# Nanobody mutants against a Bacteriovorax 5-formyltetrahydrofolate cyclo-ligase

The target is 5-formyltetrahydrofolate cyclo-ligase from Bacteriovorax.

Target sequence: MGTKTELRLALKQKLGVLNESEQLKLSQKLSSNLRQLLNDLGVIQKNLVIGVYAPIEREPKWFTSLDESFHKLTAYPAFESGVMLFKKATLSELVESQDFGVTIFGPKAQAQVVEPQVLLIPGLGFGTKGERLGRGKGFYDRYLESHPVIKIGVAFEMQMENDIPTEAHDIKMDFVVTDQEVYITNR

Starting nanobody, numbered sequentially along the chain: DVQLVESGGGSVQAGGSLRLSCAASGKIPLAYSMGWFRQAPGKEREGVAAGNFFLGITYYADSVKGRFTVSLDNAENTVYLQMNSLKPEDTALYYCAAFFPRGGFESGKVKKAYWGQGTQVTVSS

Predicted starting complex, target first:
């Protein structure tokens, strides 16, 4: 297995072969597995606000098999002076912004800052023991260092990798949800 | 690693009270519930009271609702079971557990769990 940079390129190429119809089908299966996991955690019973992400490129559309009422119990990443935090918002309330030289969608500046206890965390690759290979910007890694959360990695099964380079102190996911499986990690 | 050590068991007459303690060492995953199971002689182990205290969720067996209370002391990393209005039917070996998923609570057949050694509770009529 190569470096993290080589692995990121390989995973991006693997994902690049999905067309929109295939991505949607996989997202629906993943979203159904996610709904079951959220139920198993008791999140639905408690009506907890969940930290989520606005899907980009080939990221899973986690919301496709969730009741529309869940979309009102969400918080999205915002970036203030290079520091990630979460603000309560629905997908339809997100606005365009220019961060880090790219257009992204995020919550309005005046949206309420919250600290979700459960996060859906995207990445390019995941391992069955909760390893995560991100896009290389480190925002989630830094957020997780100072915020205790239940960490749910979200990826298509084709993004599962056994050989992600990690160190013993790397933060690992508690679960990884794919279109085929919910992996409960042992840390 | 995670280790759970129970204490507080003993003998009491019907109508009495006991408080069980479970001191945890090591780091319990935030997604896990902590709580209590029991097993009477000749019976299968059953869930008694548990919760995910990070998420603020508690749940109880129907047979103990209103009589038993599960709680966590964060400072001491200790889970308690306050048992009031005890009945002879509550006689069992009581186990502390940290476990997932919560669906295994009612059956007593939890696949991912750390278990304590058990503490005996005996309620005489």
């Amino acid at each position: 297995m190569g470096t993290k940079t080589e692995l990121r390129l390989a995973l991006k190429q693997k994902l690049g072969v999905l067309n929109e119809s295939e991505q949607l089908k996989l997202s629906q299966k993943l979203s159904s597995n996610l709904r079951q996991l959220l139920n198993d955690l008791g999140v639905i019973q408690k009506n907890l606000v969940i930290g989520v992400y606005a899907p980009i490129e080939r990221e899973p559309k986690w919301f496709t098999s969730l009741d529309e009422s869940f979309h009102k119990l969400t918080a999205y990443p915002a970036f203030e002076s290079g520091v990630m935090l979460f603000k309560k918002a629905t997908l339809s309330e997100l606005v365009e912004s220019q961060d880090f030289g790219v257009t992204i969608f995020g919550p309005k500046a005046q949206a309420q800052v919250v600290e979700p206890q459960v996060l859906l965390i995207p990445g390019l690759g995941f391992g069955t023991k909760g390893e995560r290979l991100g896009r290389g910007k480190g925002f989630y890694d830094r957020y997780l260092e100072s915020h205790p959360v239940i960490k749910i990695g979200v990826a298509f099964e084709m993004q599962m990798e056994n050989d992600i380079p990690t160190e013993a102190h790397d933060i690992k996911m508690d679960f990884v949800v794919t279109d085929q499986e919910v992996y409960i990690t042992n840390r | 690693d995670v280790q759970l050590v129970e204490s507080g068991g003993g003998s009491v007459q019907a109508g009495g009270s006991l408080r069980l303690s479970c001191a945890a060492s090591g780091k319990i995953p935030l997604a896990y519930s902590m709580g209590w199971f029991r097993q009477a002689p000749g019976k299968e182990r059953e869930g008694v009271a548990a919760g995910n205290f990070f998420l603020g969720i508690t749940y109880y067996a129907d047979s103990v609702k209103g009589r038993f209370t599960v709680s966590l002391d964060n400072a001491e990393n200790t889970v308690y079971l306050q048992m009031n209005s005890l009945k002879p039917e509550d006689t069992a070996l009581y186990y502390c557990a940290a476990f997932f998923p919560r669906g295994g609570f009612e059956s007593g057949k939890v696949k991912k769990a750390y278990w304590g050694q058990g503490t005996q509770v005996t309620v005489s009529s």

All structures and outcomes described here are computed, and none has been tested experimentally.

## CDR1 and its neighbouring loops

The first mutant combines L to M at position 30 with I to V at position 57. In the starting design, which is the initial incumbent, L30 of CDR1 rests on the target's P148 and V149, and I57 of CDR2 on the target's G42 and K46. Predicted affinity decreases sharply. The mutant cannot be placed reliably on the target, and either the more flexible methionine or the shorter valine could be responsible.

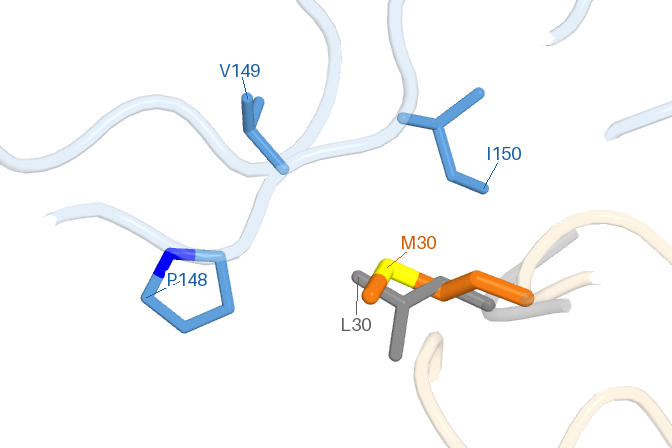
L to M at position 30 beside target P148, V149 and I150, with the old side chain gray, the new one orange and target residues blue. Each close-up shows one of several predicted models, with close polar atoms joined by dashes; a bond that most other predictions lack is treated as absent in the text.

In CDR3, R to Y at position 102 replaces an arginine that lies against the target's D40. The mutant comes out far behind in the prediction, with no dependable binding mode. Tyrosine removes a positive charge from beside an acidic residue, which this design may be unable to spare.

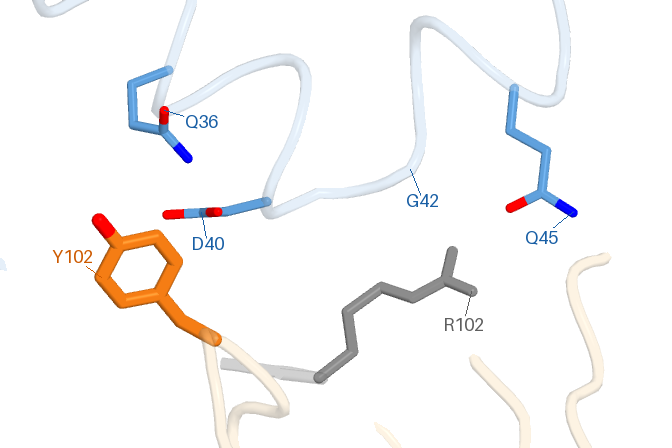
R to Y at position 102, laid onto the incumbent's pose, with target Q36, D40, G42 and Q45.

L to I at position 30 changes only the leucine that meets the target's P148 and V149. The predicted effect is strongly negative, and the placement of the nanobody becomes uncertain. Since the two side chains are equally large and similarly hydrophobic, shape is the likely cause: isoleucine branches closer to the backbone.

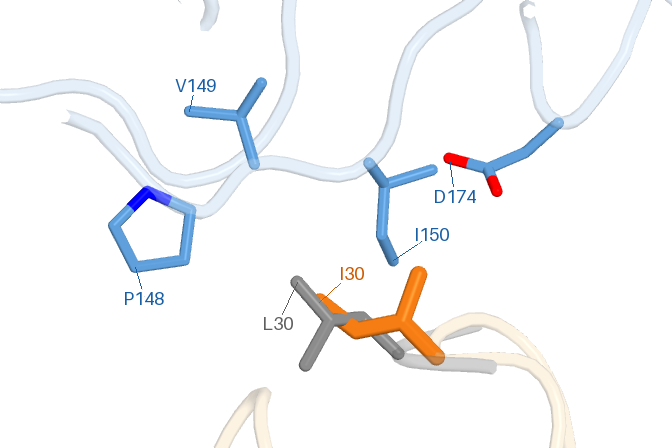
L to I at position 30, with target P148, V149, I150 and D174.

## CDR3 and the target helix around D40

The mutation F to W at position 100 enlarges a ring that sits against the target's L41, F175 and I184. The modelled interface deteriorates severely, and no trustworthy arrangement emerges. This hydrophobic patch may have too little room for an indole.

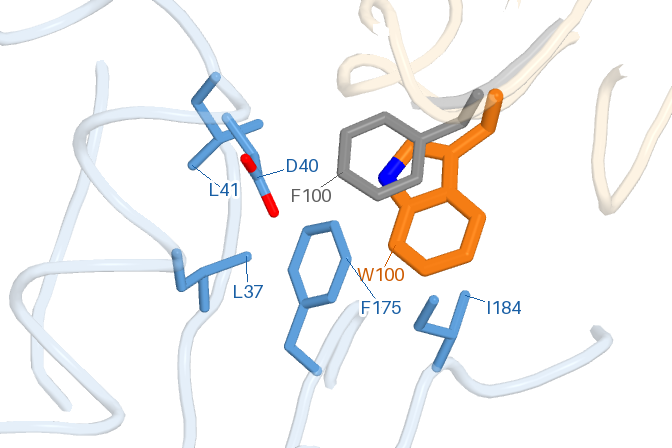
F to W at position 100, laid onto the incumbent's pose, with target L37, D40, L41, F175 and I184.

With R to T at position 102, the arginine next to the target's D40 gives way to a short polar residue. This mutant scores far below the incumbent and has no well-defined position on the target. Threonine and tyrosine differ greatly in size but are both neutral, suggesting that the design needs a positive charge near D40.

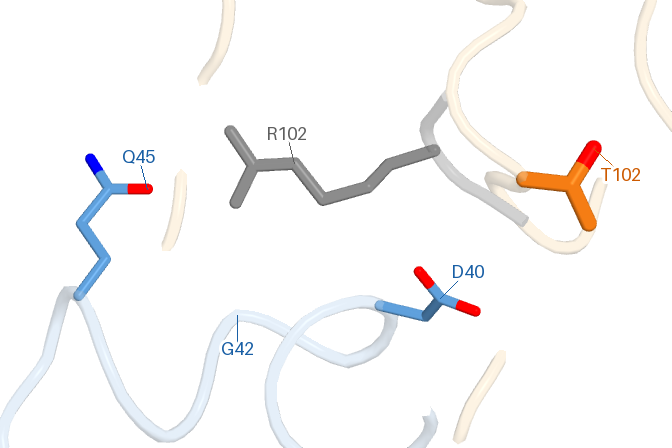
R to T at position 102, laid onto the incumbent's pose, with target D40, G42 and Q45.

F to I at position 100 puts an aliphatic side chain in place of the ring contacting the target's L41, F175 and I184. Predicted affinity increases, and the mutant becomes the incumbent. I100 keeps F175 and I184 but gives up L41. Meanwhile, the binder's R102 forms a salt bridge with target D40 and reaches L37, and the binder's A31 meets target D174. The smaller residue probably lets the loops settle closer, which would also fit the result with tryptophan.

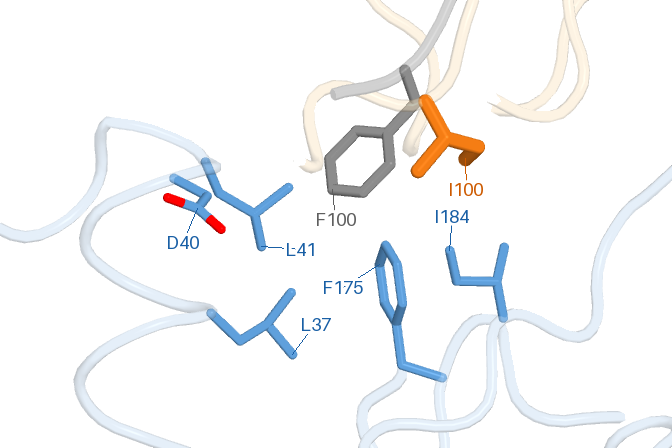
F to I at position 100, with target L37, D40, L41, F175 and I184.

## CDR2 and the adjoining contacts

G to I at position 56 adds a side chain where the binder's backbone hydrogen-bonds to the target's K46. The modelled interface deteriorates. I56 only grazes K46, and the hydrogen bond is gone, as is the one from the backbone of binder F54 to target Q117. The binder's L30 also leaves target V149, and its R102 fits less closely against target D40. Glycine may permit a loop conformation that a branched residue resists.

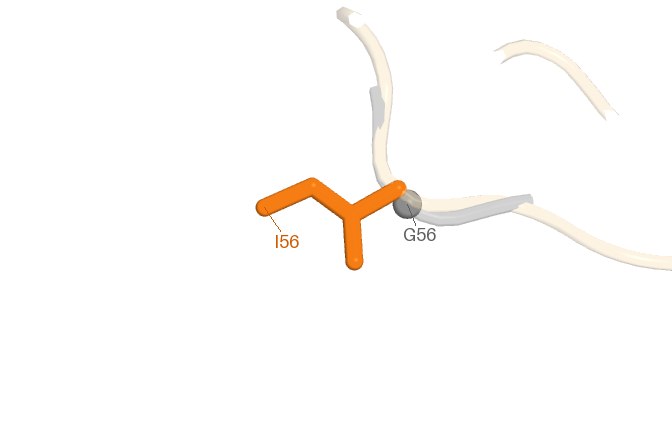
G to I at position 56, with no target residue near enough to be drawn.

Another mutant pairs Y to G at position 32 with L to Y at position 55. The binder's Y32 only brushes target N186, whereas its L55 nestles against target L48, Q117 and I150. The pair comes out far behind in the prediction, and the complex is not modelled with confidence. Tyrosine could crowd the leucine's site, or glycine could loosen CDR1; the two effects cannot be separated.

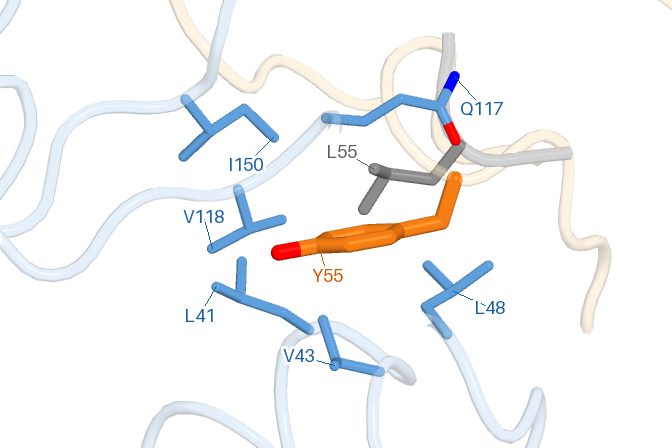
L to Y at position 55, laid onto the incumbent's pose, with target L41, V43, L48, Q117, V118 and I150.

N to P at position 52 is combined with P to G at position 101. Both original residues make only light contact, N52 with target I150 and P101 with target D40 and L41. The predicted effect is strongly negative, leaving no reliable binding mode. Such marginal contacts do not explain so large a loss, but adding or removing a proline could reshape either loop.

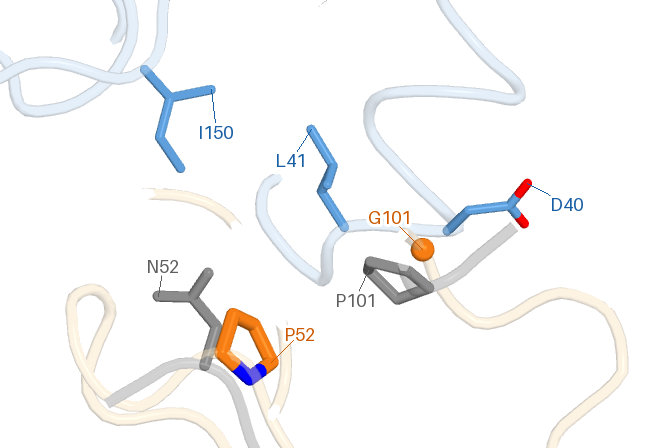
N to P at position 52 and P to G at position 101, laid onto the incumbent's pose, with target D40, L41 and I150.

## The charged residues of CDR3

K to R at position 111 conserves the charge of a lysine that has only slight contact with the target's I184. The mutant scores above the incumbent and replaces it, carrying I100 forward. R111 lies against target L37 and I184 and forms a salt bridge with D40, while the binder's R102 loses its bridge and its L37 contact. The binder's P101 now rests on D40, and the backbone of its G103 hydrogen-bonds to the same residue. Arginine's reach and broad guanidinium group probably let it engage the acid from this position while covering hydrophobic surface.

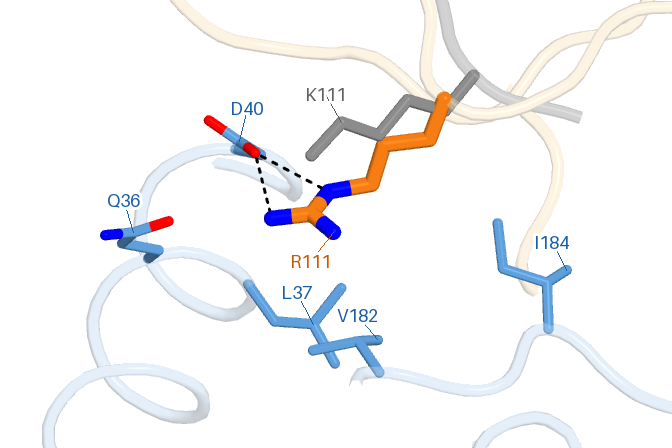
K to R at position 111, with the old binder laid onto the new pose and target Q36, L37, D40, V182 and I184 drawn.

L to I at position 30 is now joined by K to D at position 112. In the incumbent, L30 contacts target P148 and K112 contacts target I184. Predicted affinity decreases steeply. I30 shifts to target V149 and I150, and D112 keeps I184 while forming a salt bridge with target R187. The binder's R111, however, loses L37, I184 and its bridge to D40. The earlier result with isoleucine alone makes position 30 the likelier cause, although the aspartate is not tested separately.

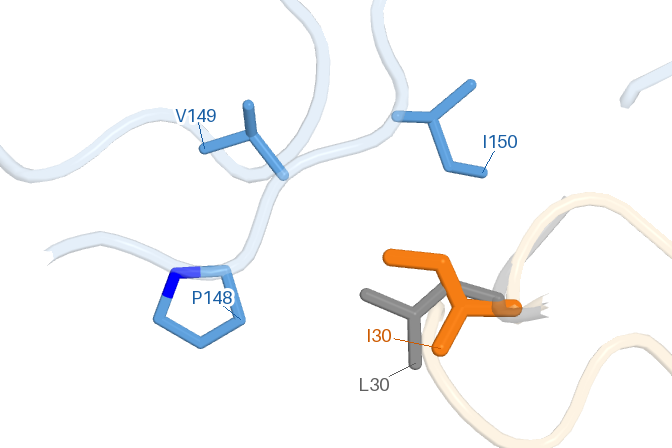
L to I at position 30, with target P148, V149 and I150.

G to D at position 103 and R to H at position 111 both alter partners of the target's D40. G103 hydrogen-bonds to it through the backbone, and R111 bridges to it while touching target L37 and I184. The mutant comes out behind in the prediction. D103 retains the backbone bond but brings a negative charge close to D40. H111 keeps I184, loses L37 and offers a hydrogen bond in place of the salt bridge, and the binder's P101 slips off D40. Both repulsion and the loss of charge pairing may contribute.

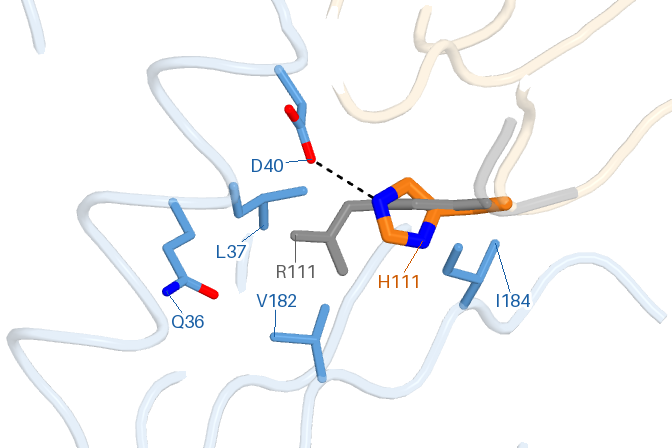
R to H at position 111, with target Q36, L37, D40, V182 and I184.

Valine enters at two sites with L to V at position 30 and R to V at position 102. The leucine rests on target P148, while the arginine now only skims target D40. The modelled interface deteriorates drastically, and no convincing placement is found. Valine branches near the backbone as isoleucine does, so position 30 is again suspect, though the change at 102 may share the responsibility.

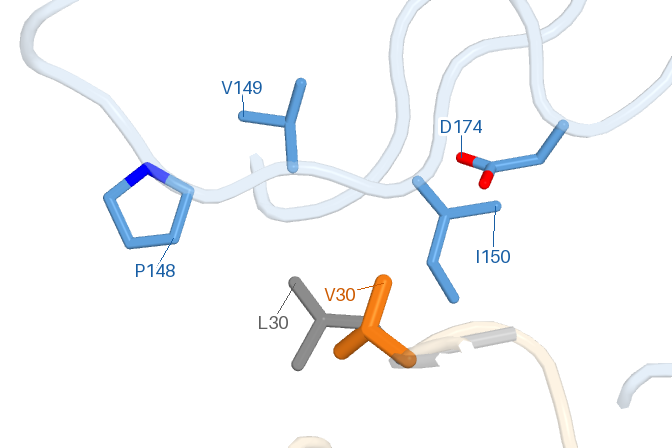
L to V at position 30, laid onto the incumbent's pose, with target P148, V149, I150 and D174.

R to Y at position 102 is paired with K to D at position 112, replacing the arginine at the edge of target D40 and the lysine against target I184. The predicted effect is positive, and both mutations pass into the new incumbent. Y102 touches D40 only lightly, while D112 keeps I184 and forms a salt bridge with target R187. The binder's R111 loses I184 but holds D40. The new charge pair is a plausible source of the gain, though neither mutation is isolated in this background. Tyrosine is probably tolerated now because R111 supplies the positive charge that D40 previously drew from R102.

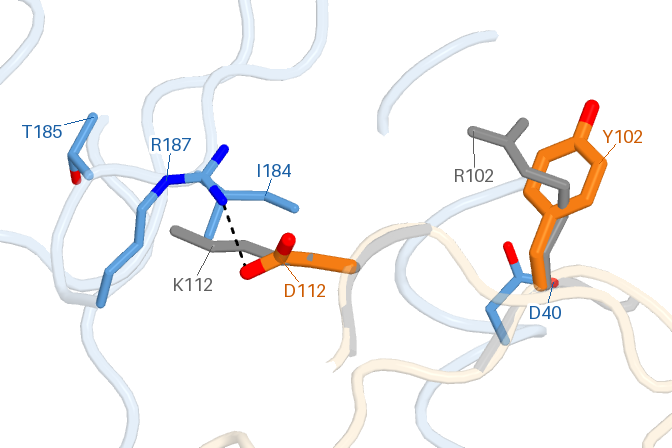
K to D at position 112 and R to Y at position 102, with target D40, I184, T185 and R187.

E to G at position 106 removes a CDR3 side chain that has no lasting contact with the target. Predicted affinity is essentially unchanged, and the incumbent stays. G106 makes no persistent contact either, consistent with a position outside the interface.

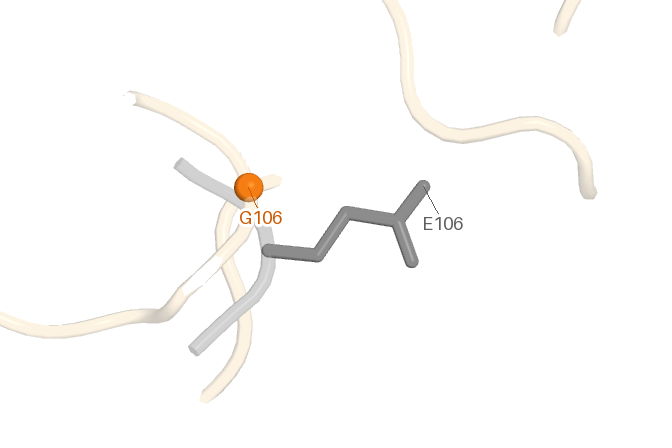
E to G at position 106, with no target residue near enough to be drawn.

## What the target wants from a binder

The best design carries I100, Y102, R111 and D112. It scores far above the starting nanobody, and its interface is predicted with confidence.

Its sequence is: DVQLVESGGGSVQAGGSLRLSCAASGKIPLAYSMGWFRQAPGKEREGVAAGNFFLGITYYADSVKGRFTVSLDNAENTVYLQMNSLKPEDTALYYCAAFIPYGGFESGKVRDAYWGQGTQVTVSS

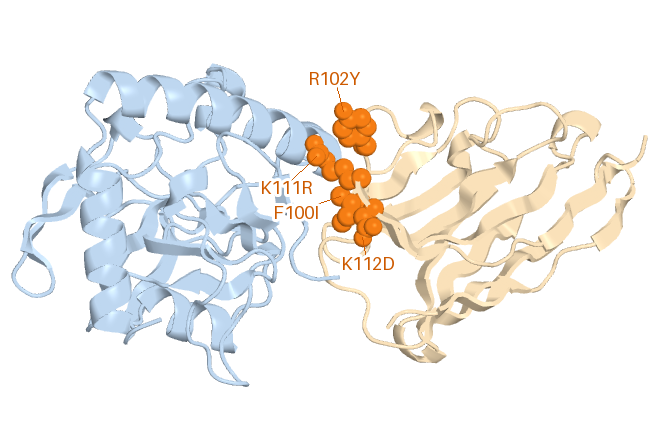
The whole final complex, with the target pale blue, the binder pale orange and the side chains that differ from the start as orange spheres.

The predictions favor well-fitted hydrophobic residues over the target's nonpolar surface. In CDR1, L30 covers target P148 and V149, and A31 meets target I150 and F175. In CDR2, F54 and L55 gather around target Q117 and I150, I57 lies on target G42 and K46, and the backbones of F54 and G56 hydrogen-bond to Q117 and K46, respectively. At binder position 100, beside target F175, isoleucine is preferred to an aromatic ring.

They also favor complementary charges in CDR3. Target D40 is best served by arginine at binder position 111, supported by P101 and the backbone of G103. Target R187 pairs with aspartate at binder position 112 and also contacts the binder's P29 and Y32.

The predictions weigh against isoleucine at binder positions 30 and 56, tryptophan at 100, and leaving target D40 without a positive partner. More tentatively, since these changes appear only in pairs, they discourage methionine or valine at 30, bulk at 55, an acid at 103 and changes involving proline at 52 or 101.